The target was a Clp R domain-containing protein from unclassified Chloroflexota.

Target sequence, possibly a single domain: MTVGPFAGWSDRAKRVLALAQEEAVRLRHNYIGTEHVMLGLLRSDAPAVRQSLVPFGLSIESAREKIAAITPPGSEPATGEQALTPRTKTIVELARTEAPPGDSVEPEHILLALLDEGGGIGAQVLSSLGATADRIRKQLKKR

Starting minibinder sequence: PDLAAMSGEERERYLRERAELNRRLFRMFFGDDFPAAESAADIPDPEIRRHYEAFLREDGLLQ

Predicted starting complex, target first:
Amino acid sequence: MTVGPFAGWSDRAKRVLALAQEEAVRLRHNYIGTEHVMLGLLRSDAPAVRQSLVPFGLSIESAREKIAAITPPGSEPATGEQALTPRTKTIVELARTEAPPGDSVEPEHILLALLDEGGGIGAQVLSSLGATADRIRKQLKKR
Amino acid sequence: PDLAAMSGEERERYLRERAELNRRLFRMFFGDDFPAAESAADIPDPEIRRHYEAFLREDGLLQ
């Protein structure tokens, strides 16, 4: 890794991961996975992310239900010291490449990295609603 | 936010909160390889220290 994992990240992008951690705590999961990052994206104050997802009908409430059905809440309270899963670390690193050189990494770049990586529960939920990387890019260009 | 428009107390609180968020992110990514330290100089792994120092400089929290 030649640059740091969060190089160029905006404050709003950083808060997506803080929100993801809150969602992992809520679910009593001792890890932060792509499903939690997806929930953090939905909770963020990023208009671009919200606008890109409107056509696909995903609310925070429905997303939480879908995730709990796939990976049920843990039996023990989470510590709030969760580490990112390896897949989620890959997404963090990929987010830089989704942003144009010289631009800040924003929450929409995390969303695109999640979809382009494609292998996690977050991507699975989004794909099940038709929210593919190509369609999300198309929505983002309408801004 | 506009740091120049903040009171001194608001600015200090904002910068402290930003520094705390930066530490949390590095803890999430590096786990035990990023120990709970007050200063970047206390991070033992030189690659992680270099990344964290660059991150702090980017945010205006380290010169």

All structures and outcomes here were computed, and none was confirmed by experiment.

## Variant 1

With p.Phe29Leu and p.Glu58Phe, the starting design was predicted to bind worse. Binder Phe29, on helix 1, had packed against target Met1, Pro5, Phe6, Leu84, Lys89, Val92 and Glu93. Leucine retained only Pro5, Phe6 and Lys89. On helix 2, Phe58 replaced a hydrogen bond to the target's Gly8 backbone with packing. Either swap could have been responsible, and the starting design remained the template.

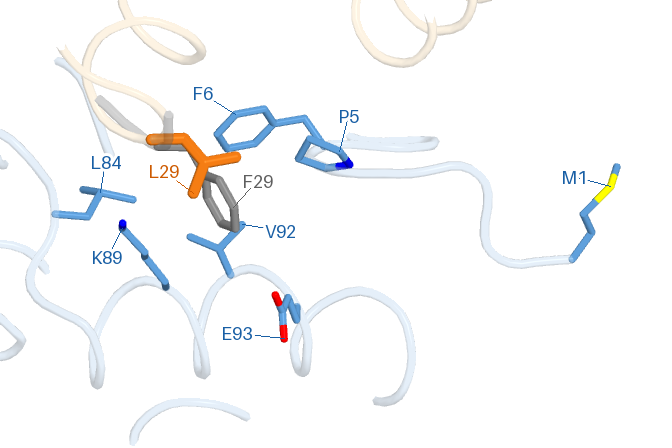
The p.Phe29Leu swap near target Pro5, Phe6 and Lys89, with the old side chain gray, the new one orange and target residues blue. These views use one predicted model apiece and draw its polar contacts as dashes; the description keeps to bonds found in a majority of the models.

## Variant 2

Modeling suggested that p.Phe29Gly greatly loosened binding, and it yielded no reliable pose. Glycine left no side chain to fill the space between target Phe6, Leu84 and Val92, and it may also have destabilized the binder's helix.

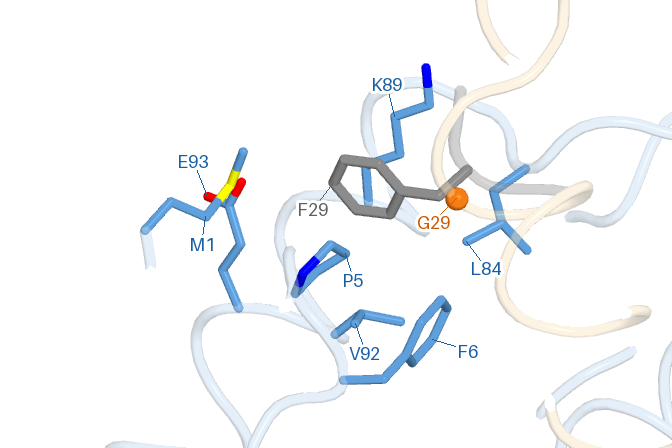
The p.Phe29Gly swap with target Phe6, Leu84 and Val92.

## Variant 3

For p.Phe26Met with p.Phe34Pro, binding was expected to fall. Binder Met26 kept the helix 1 contact with target Phe6 and added Pro5. In the binder's loop, where Phe34 had made no consistent contact, proline met target Tyr31, Ala83, Leu84 and Thr85. However, the binder shifted, losing the salt bridge from its Arg18 to target Asp11 and the packing of its His51 against Val3 and Gly4. The new contacts apparently did not compensate.

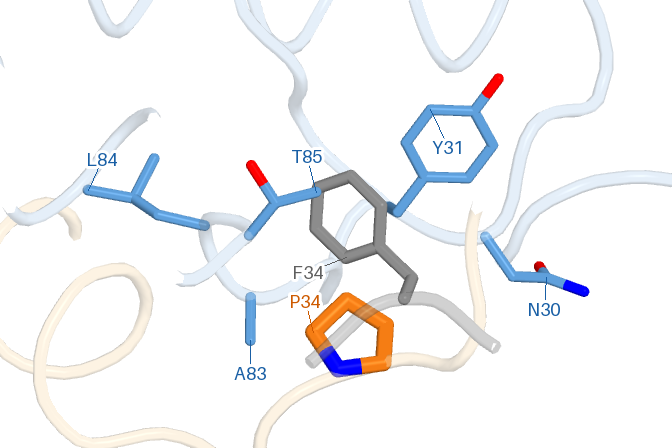
The p.Phe34Pro swap near target Tyr31, Ala83, Leu84 and Thr85, with the old binder laid onto the new pose.

## Variant 4

The call for p.Glu58Ser was essentially unchanged predicted binding. The shorter binder side chain gave up the hydrogen bond to the target's Gly8 backbone and only grazed Ala7 and Gly8. That bond therefore seemed dispensable. The template kept Glu58.

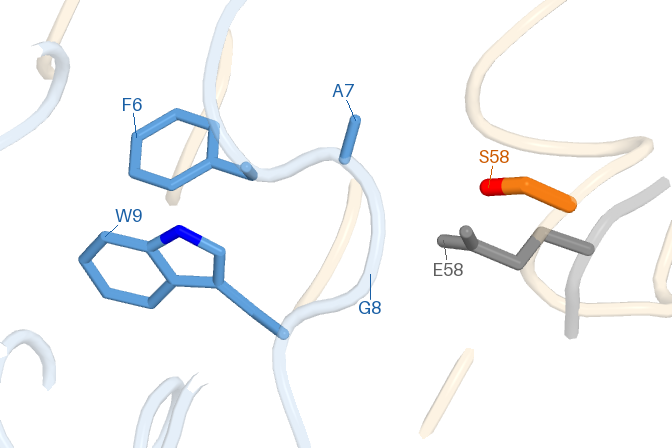
The p.Glu58Ser swap beside target Ala7 and Gly8.

## Variant 5

The p.Phe29Trp swap had little effect on modeled binding. Binder Trp29 lost target Met1 but preserved the rest of phenylalanine's packing, including Leu84, Val92 and Glu93, which leucine had missed. The site apparently accepted a larger aromatic ring without rewarding it, and Phe29 stayed.

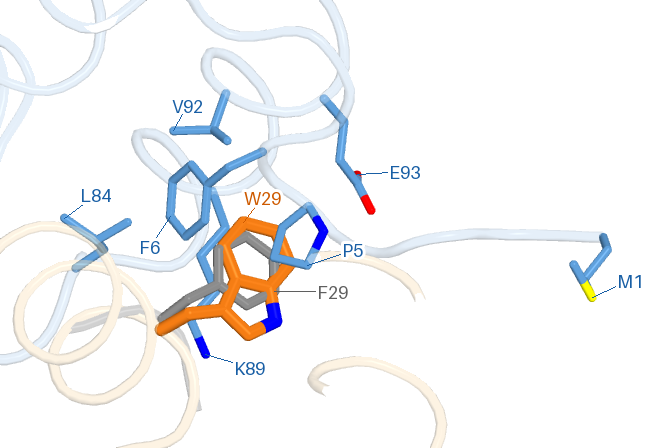
The p.Phe29Trp swap among target Phe6, Leu84, Val92 and Glu93.

## Variant 6

With p.Phe30Gln, the binder was predicted to bind far worse, and no dependable pose emerged. Binder Phe30, on helix 1, had rested against target Met1 and Pro5. A polar amide was probably a poor substitute against those nonpolar side chains, though the ring may also have supported the binder's own fold.

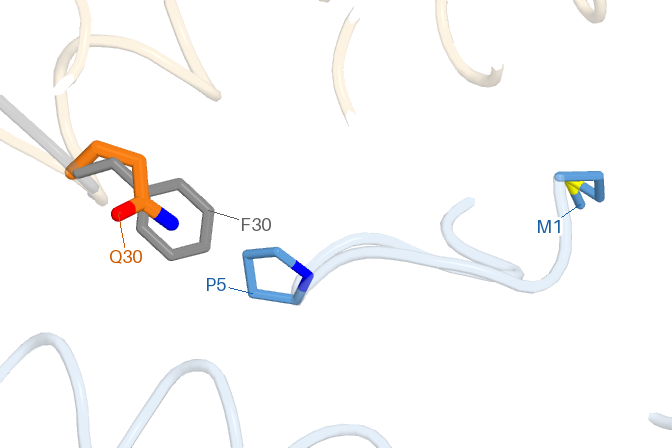
The p.Phe30Gln swap with target Met1 and Pro5.

## Variant 7

The model suggested that p.Leu25Arg with p.Phe30Met loosened binding sharply, leaving the pose uncertain. Binder Leu25, on helix 1, had packed against target Phe6 and Lys14, so arginine would have brought a positive charge beside both a nonpolar ring and another cation. Methionine at binder position 30 stayed hydrophobic but lacked the ring that had met target Pro5. The two effects could not be separated.

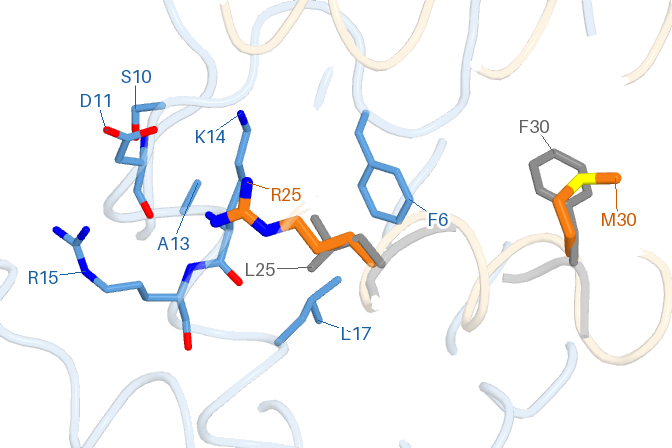
The p.Leu25Arg and p.Phe30Met variant laid onto the earlier pose, with target Phe6, Lys14 and Leu17.

## Variant 8

For p.Met28Ile, binding was expected to hold about level. Binder Met28, on helix 1, had reached target Leu17, Gln21, Ile32 and Leu84. The shorter, branched isoleucine kept Ile32 and Leu84, along with the backbone-to-backbone hydrogen bond to Leu84. These may have been the contacts that mattered most here. The template retained methionine.

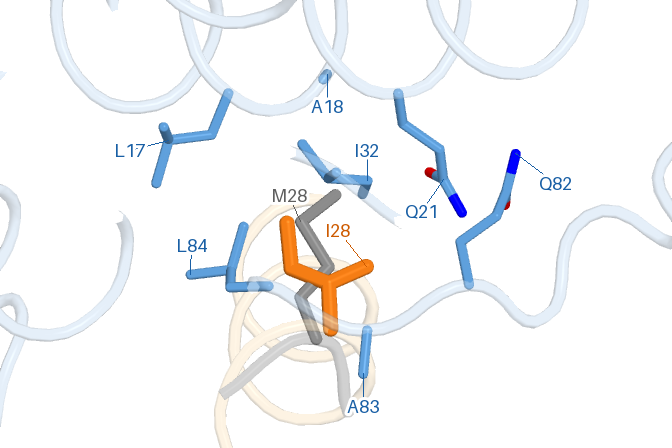
The p.Met28Ile swap near target Leu17, Gln21, Ile32 and Leu84.

## Variant 9

The pair p.Leu21Phe and p.Leu25Lys drew a call of much weaker predicted binding. On binder helix 1, Phe21 still packed against target Lys14, while Lys25 kept Phe6 and Lys14 and added Leu17. Yet hydrogen bonds from binder Tyr14, Asn22 and Arg24 to target Asp11, Lys14 and Gln21, respectively, disappeared. As in variant 7, a positive charge at binder position 25 was a plausible cause, but it was never tested alone.

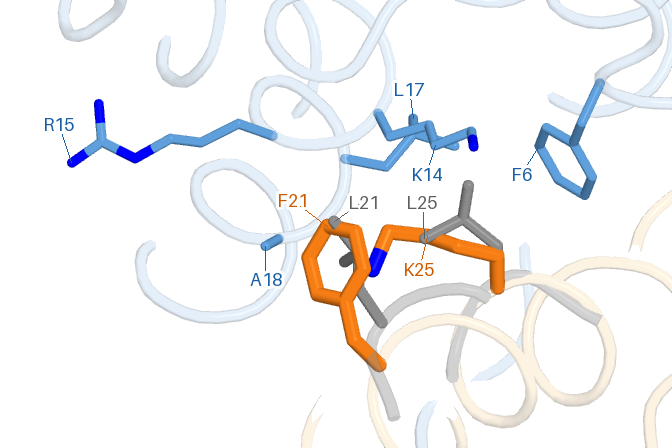
The p.Leu21Phe and p.Leu25Lys swaps near target Phe6, Lys14 and Leu17.

## Variant 10

The p.Phe29Ser swap was strongly unfavorable for modeled binding. Binder Ser29 packed only against target Phe6, although the backbone hydrogen bond to Lys89 survived. That bond evidently could not stand in for a large hydrophobic side chain.

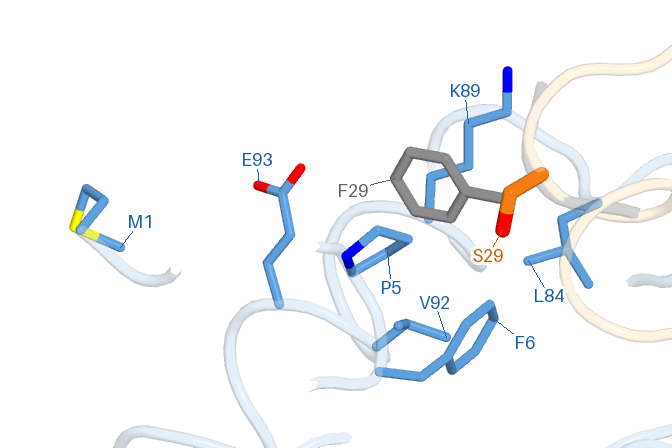
The p.Phe29Ser swap with target Phe6, Lys89 and Val92.

## Variant 11

With p.Tyr14Phe, the design was predicted to bind better. Binder Tyr14, on helix 1, had formed a hydrogen bond with target Asp11, whereas phenylalanine, lacking the hydroxyl, only brushed it. The contacts did not explain the gain, though an exposed hydrogen bond often contributes little because water competes for it. This variant became the template.

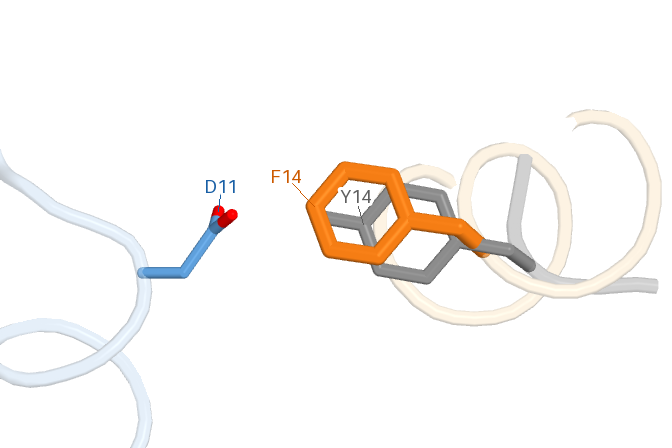
The p.Tyr14Phe swap beside target Asp11.

## Variant 12

The modeled complex suggested that p.Phe26Pro loosened binding greatly relative to the new template. Binder Phe26 had packed against target Phe6, which proline scarcely reached. Proline also lacks the backbone NH that a helix relies on, so it may have distorted the segment carrying binder Leu25, Met28 and Phe29.

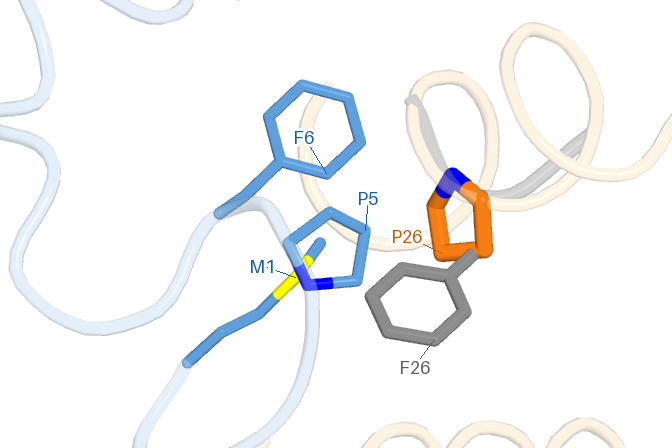
The p.Phe26Pro swap near target Pro5 and Phe6.

## Variant 13

For p.Arg18His with p.Phe29Val, binding was expected to fall steeply. On binder helix 1, His18 made a hydrogen bond to target Asp11 where arginine had made a salt bridge. Val29, like serine before it, kept only the packing on target Phe6 and the backbone bond to Lys89. This resemblance suggested that valine was too small, although the lost salt bridge may have contributed.

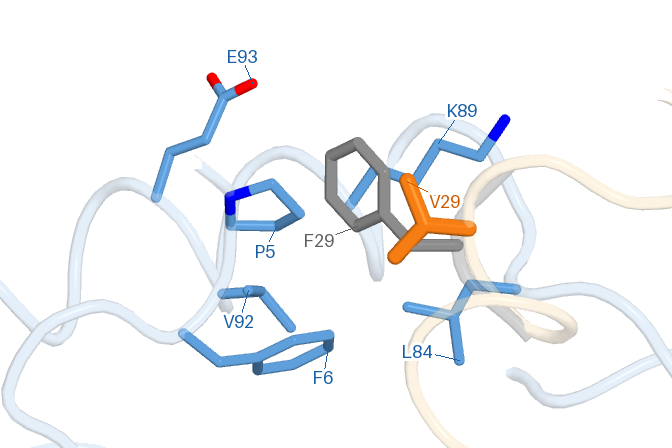
The p.Phe29Val swap with target Phe6, Leu84, Lys89 and Val92.

## Variant 14

For p.Phe26Glu with p.His51Asn, the call was greatly weakened predicted binding. Binder Glu26 hardly met target Phe6, a poor partner for a carboxylate. On helix 2, His51 had lain along target Thr2, Val3 and Gly4 and bonded to the Gly4 backbone, but asparagine made no lasting contact. The binder moved, with its Phe55 leaving target Phe6 and Lys14 for Ile70. Both swaps removed contacts with the target's N-terminal loop, so neither could be blamed alone.

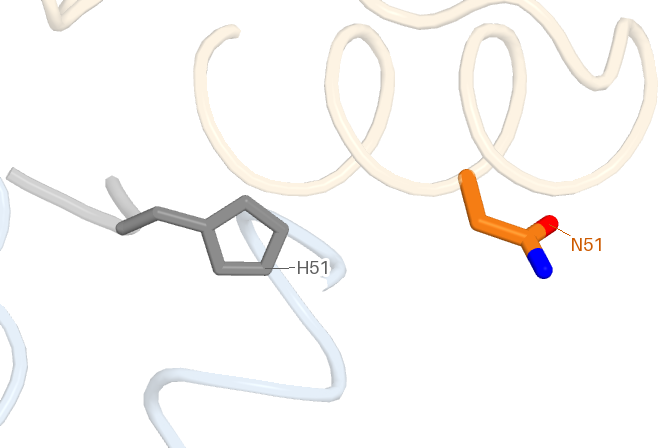
The p.His51Asn swap, with the old binder laid onto the new pose and no target residue close enough to draw.

## Variant 15

Together, p.Arg18Asp and p.Asp59Glu were very unfavorable for modeled binding. Binder Arg18 had paired with target Asp11 while sitting near the like-charged Lys14. Aspartate reversed this, pairing with Lys14 but facing Asp11. On binder helix 2, Asp59 had formed a salt bridge with target Lys14, and the longer glutamate found no stable partner. The likely net result was that target Asp11 lost its counter-charge while Lys14 merely changed partners.

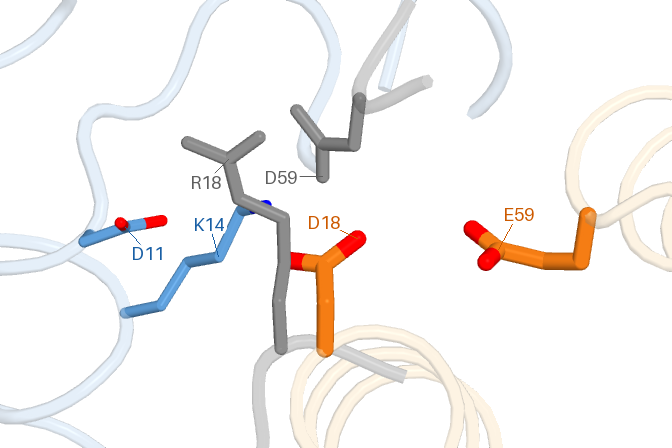
The p.Arg18Asp and p.Asp59Glu swaps near target Asp11 and Lys14.

## Variant 16

With p.Glu47Tyr and p.Phe55Ile, both on binder helix 2, the design was predicted to bind better. Glu47 had only skimmed target Thr2, and tyrosine was similarly peripheral beside Val3, Gly4 and Pro5. Phe55 had packed against target Phe6 and Lys14, whereas isoleucine met Ala7. Between them, binder His51 lost its packing on target Thr2 and Val3 but gained packing on Pro5 and hydrogen bonds to the Val3 and Pro5 backbone. A better fit to this loop may have explained the gain, though neither swap was isolated. Both joined Phe14 in the template.

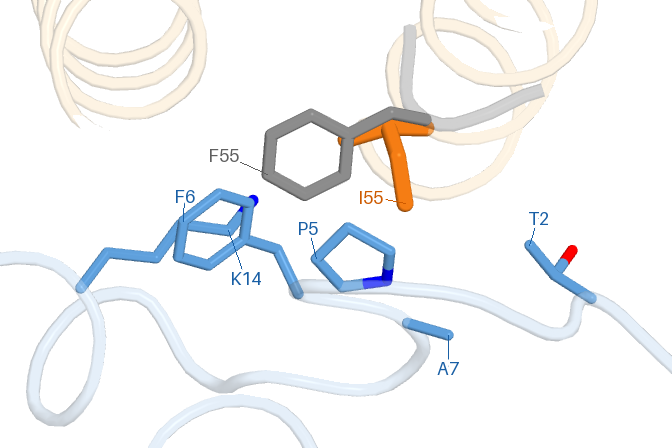
The p.Phe55Ile swap near target Phe6, Ala7 and Lys14.

## Variant 17

Modeling suggested that p.Asn22Glu with p.Glu58Leu loosened binding severely. On binder helix 1, Glu22 turned a hydrogen bond with target Lys14 into a salt bridge and also touched Met1. Binder Leu58 lost glutamate's hydrogen bonds to target Thr2 and the Gly8 backbone. Binder Phe26 also left target Phe6, and Phe29 left Leu84. Since serine had been tolerated at position 58 in an earlier template, this wider disturbance may have mattered more than the lost bonds.

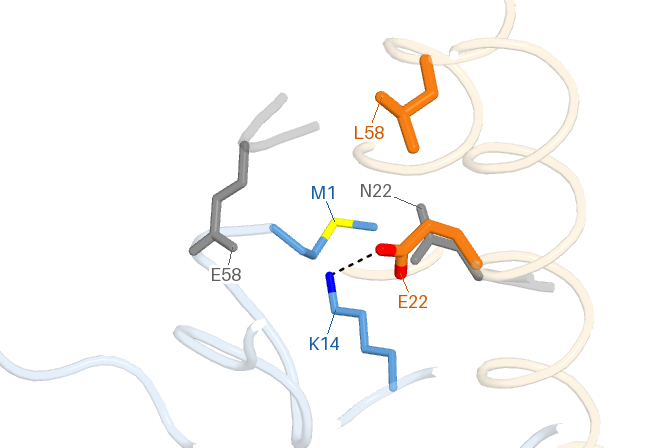
The p.Asn22Glu and p.Glu58Leu swaps, with target Met1 and Lys14 drawn and the old binder laid onto the new pose.

## Final design

The best design was variant 16, carrying p.Tyr14Phe, p.Glu47Tyr and p.Phe55Ile. It was predicted to bind far better than the starting design, with a confidently modeled interface.

Final sequence: PDLAAMSGEERERFLRERAELNRRLFRMFFGDDFPAAESAADIPDPYIRRHYEAILREDGLLQ

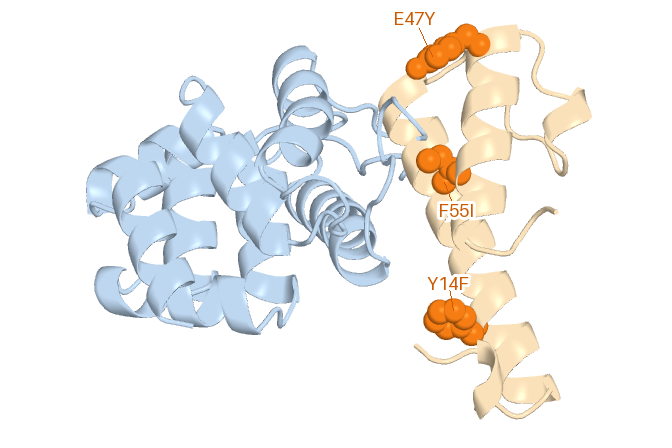
The final complex, with the target pale blue, the binder pale orange and side chains differing from the start as orange spheres.

## What the predictions favored

The predictions favored a hydrophobic face on binder helix 1. Position 29 called for a large aromatic, phenylalanine or tryptophan, spanning target Pro5, Phe6, Leu84, Lys89, Val92 and Glu93. Phenylalanine was also preferred at binder positions 26 and 30, against target Phe6 and Pro5, respectively. Position 28 accepted methionine or isoleucine against target Ile32 and Leu84, and Leu25 appeared to suit the space beside target Phe6 and Lys14.

Around this face, the best design retained binder Arg18 for target Asp11, Asn22 and Asp59 for Lys14, Arg24 for Gln21, and Arg27 for Glu81, although none was tested alone. Phenylalanine was favored over tyrosine at binder position 14. On helix 2, His51 bonded to the backbone of the target's N-terminal loop, with Tyr47 and Ile55 favored as a pair, while position 58 tolerated serine.

The clearest things to avoid in the binder were small residues at position 29, proline at 26 and glutamine at 30. Paired swaps also cautioned, less directly, against a positive charge at 25, a negative charge at 18 or 26, and replacing His51. Extra contacts or a new salt bridge did not ensure better predicted binding when the existing interface was disturbed.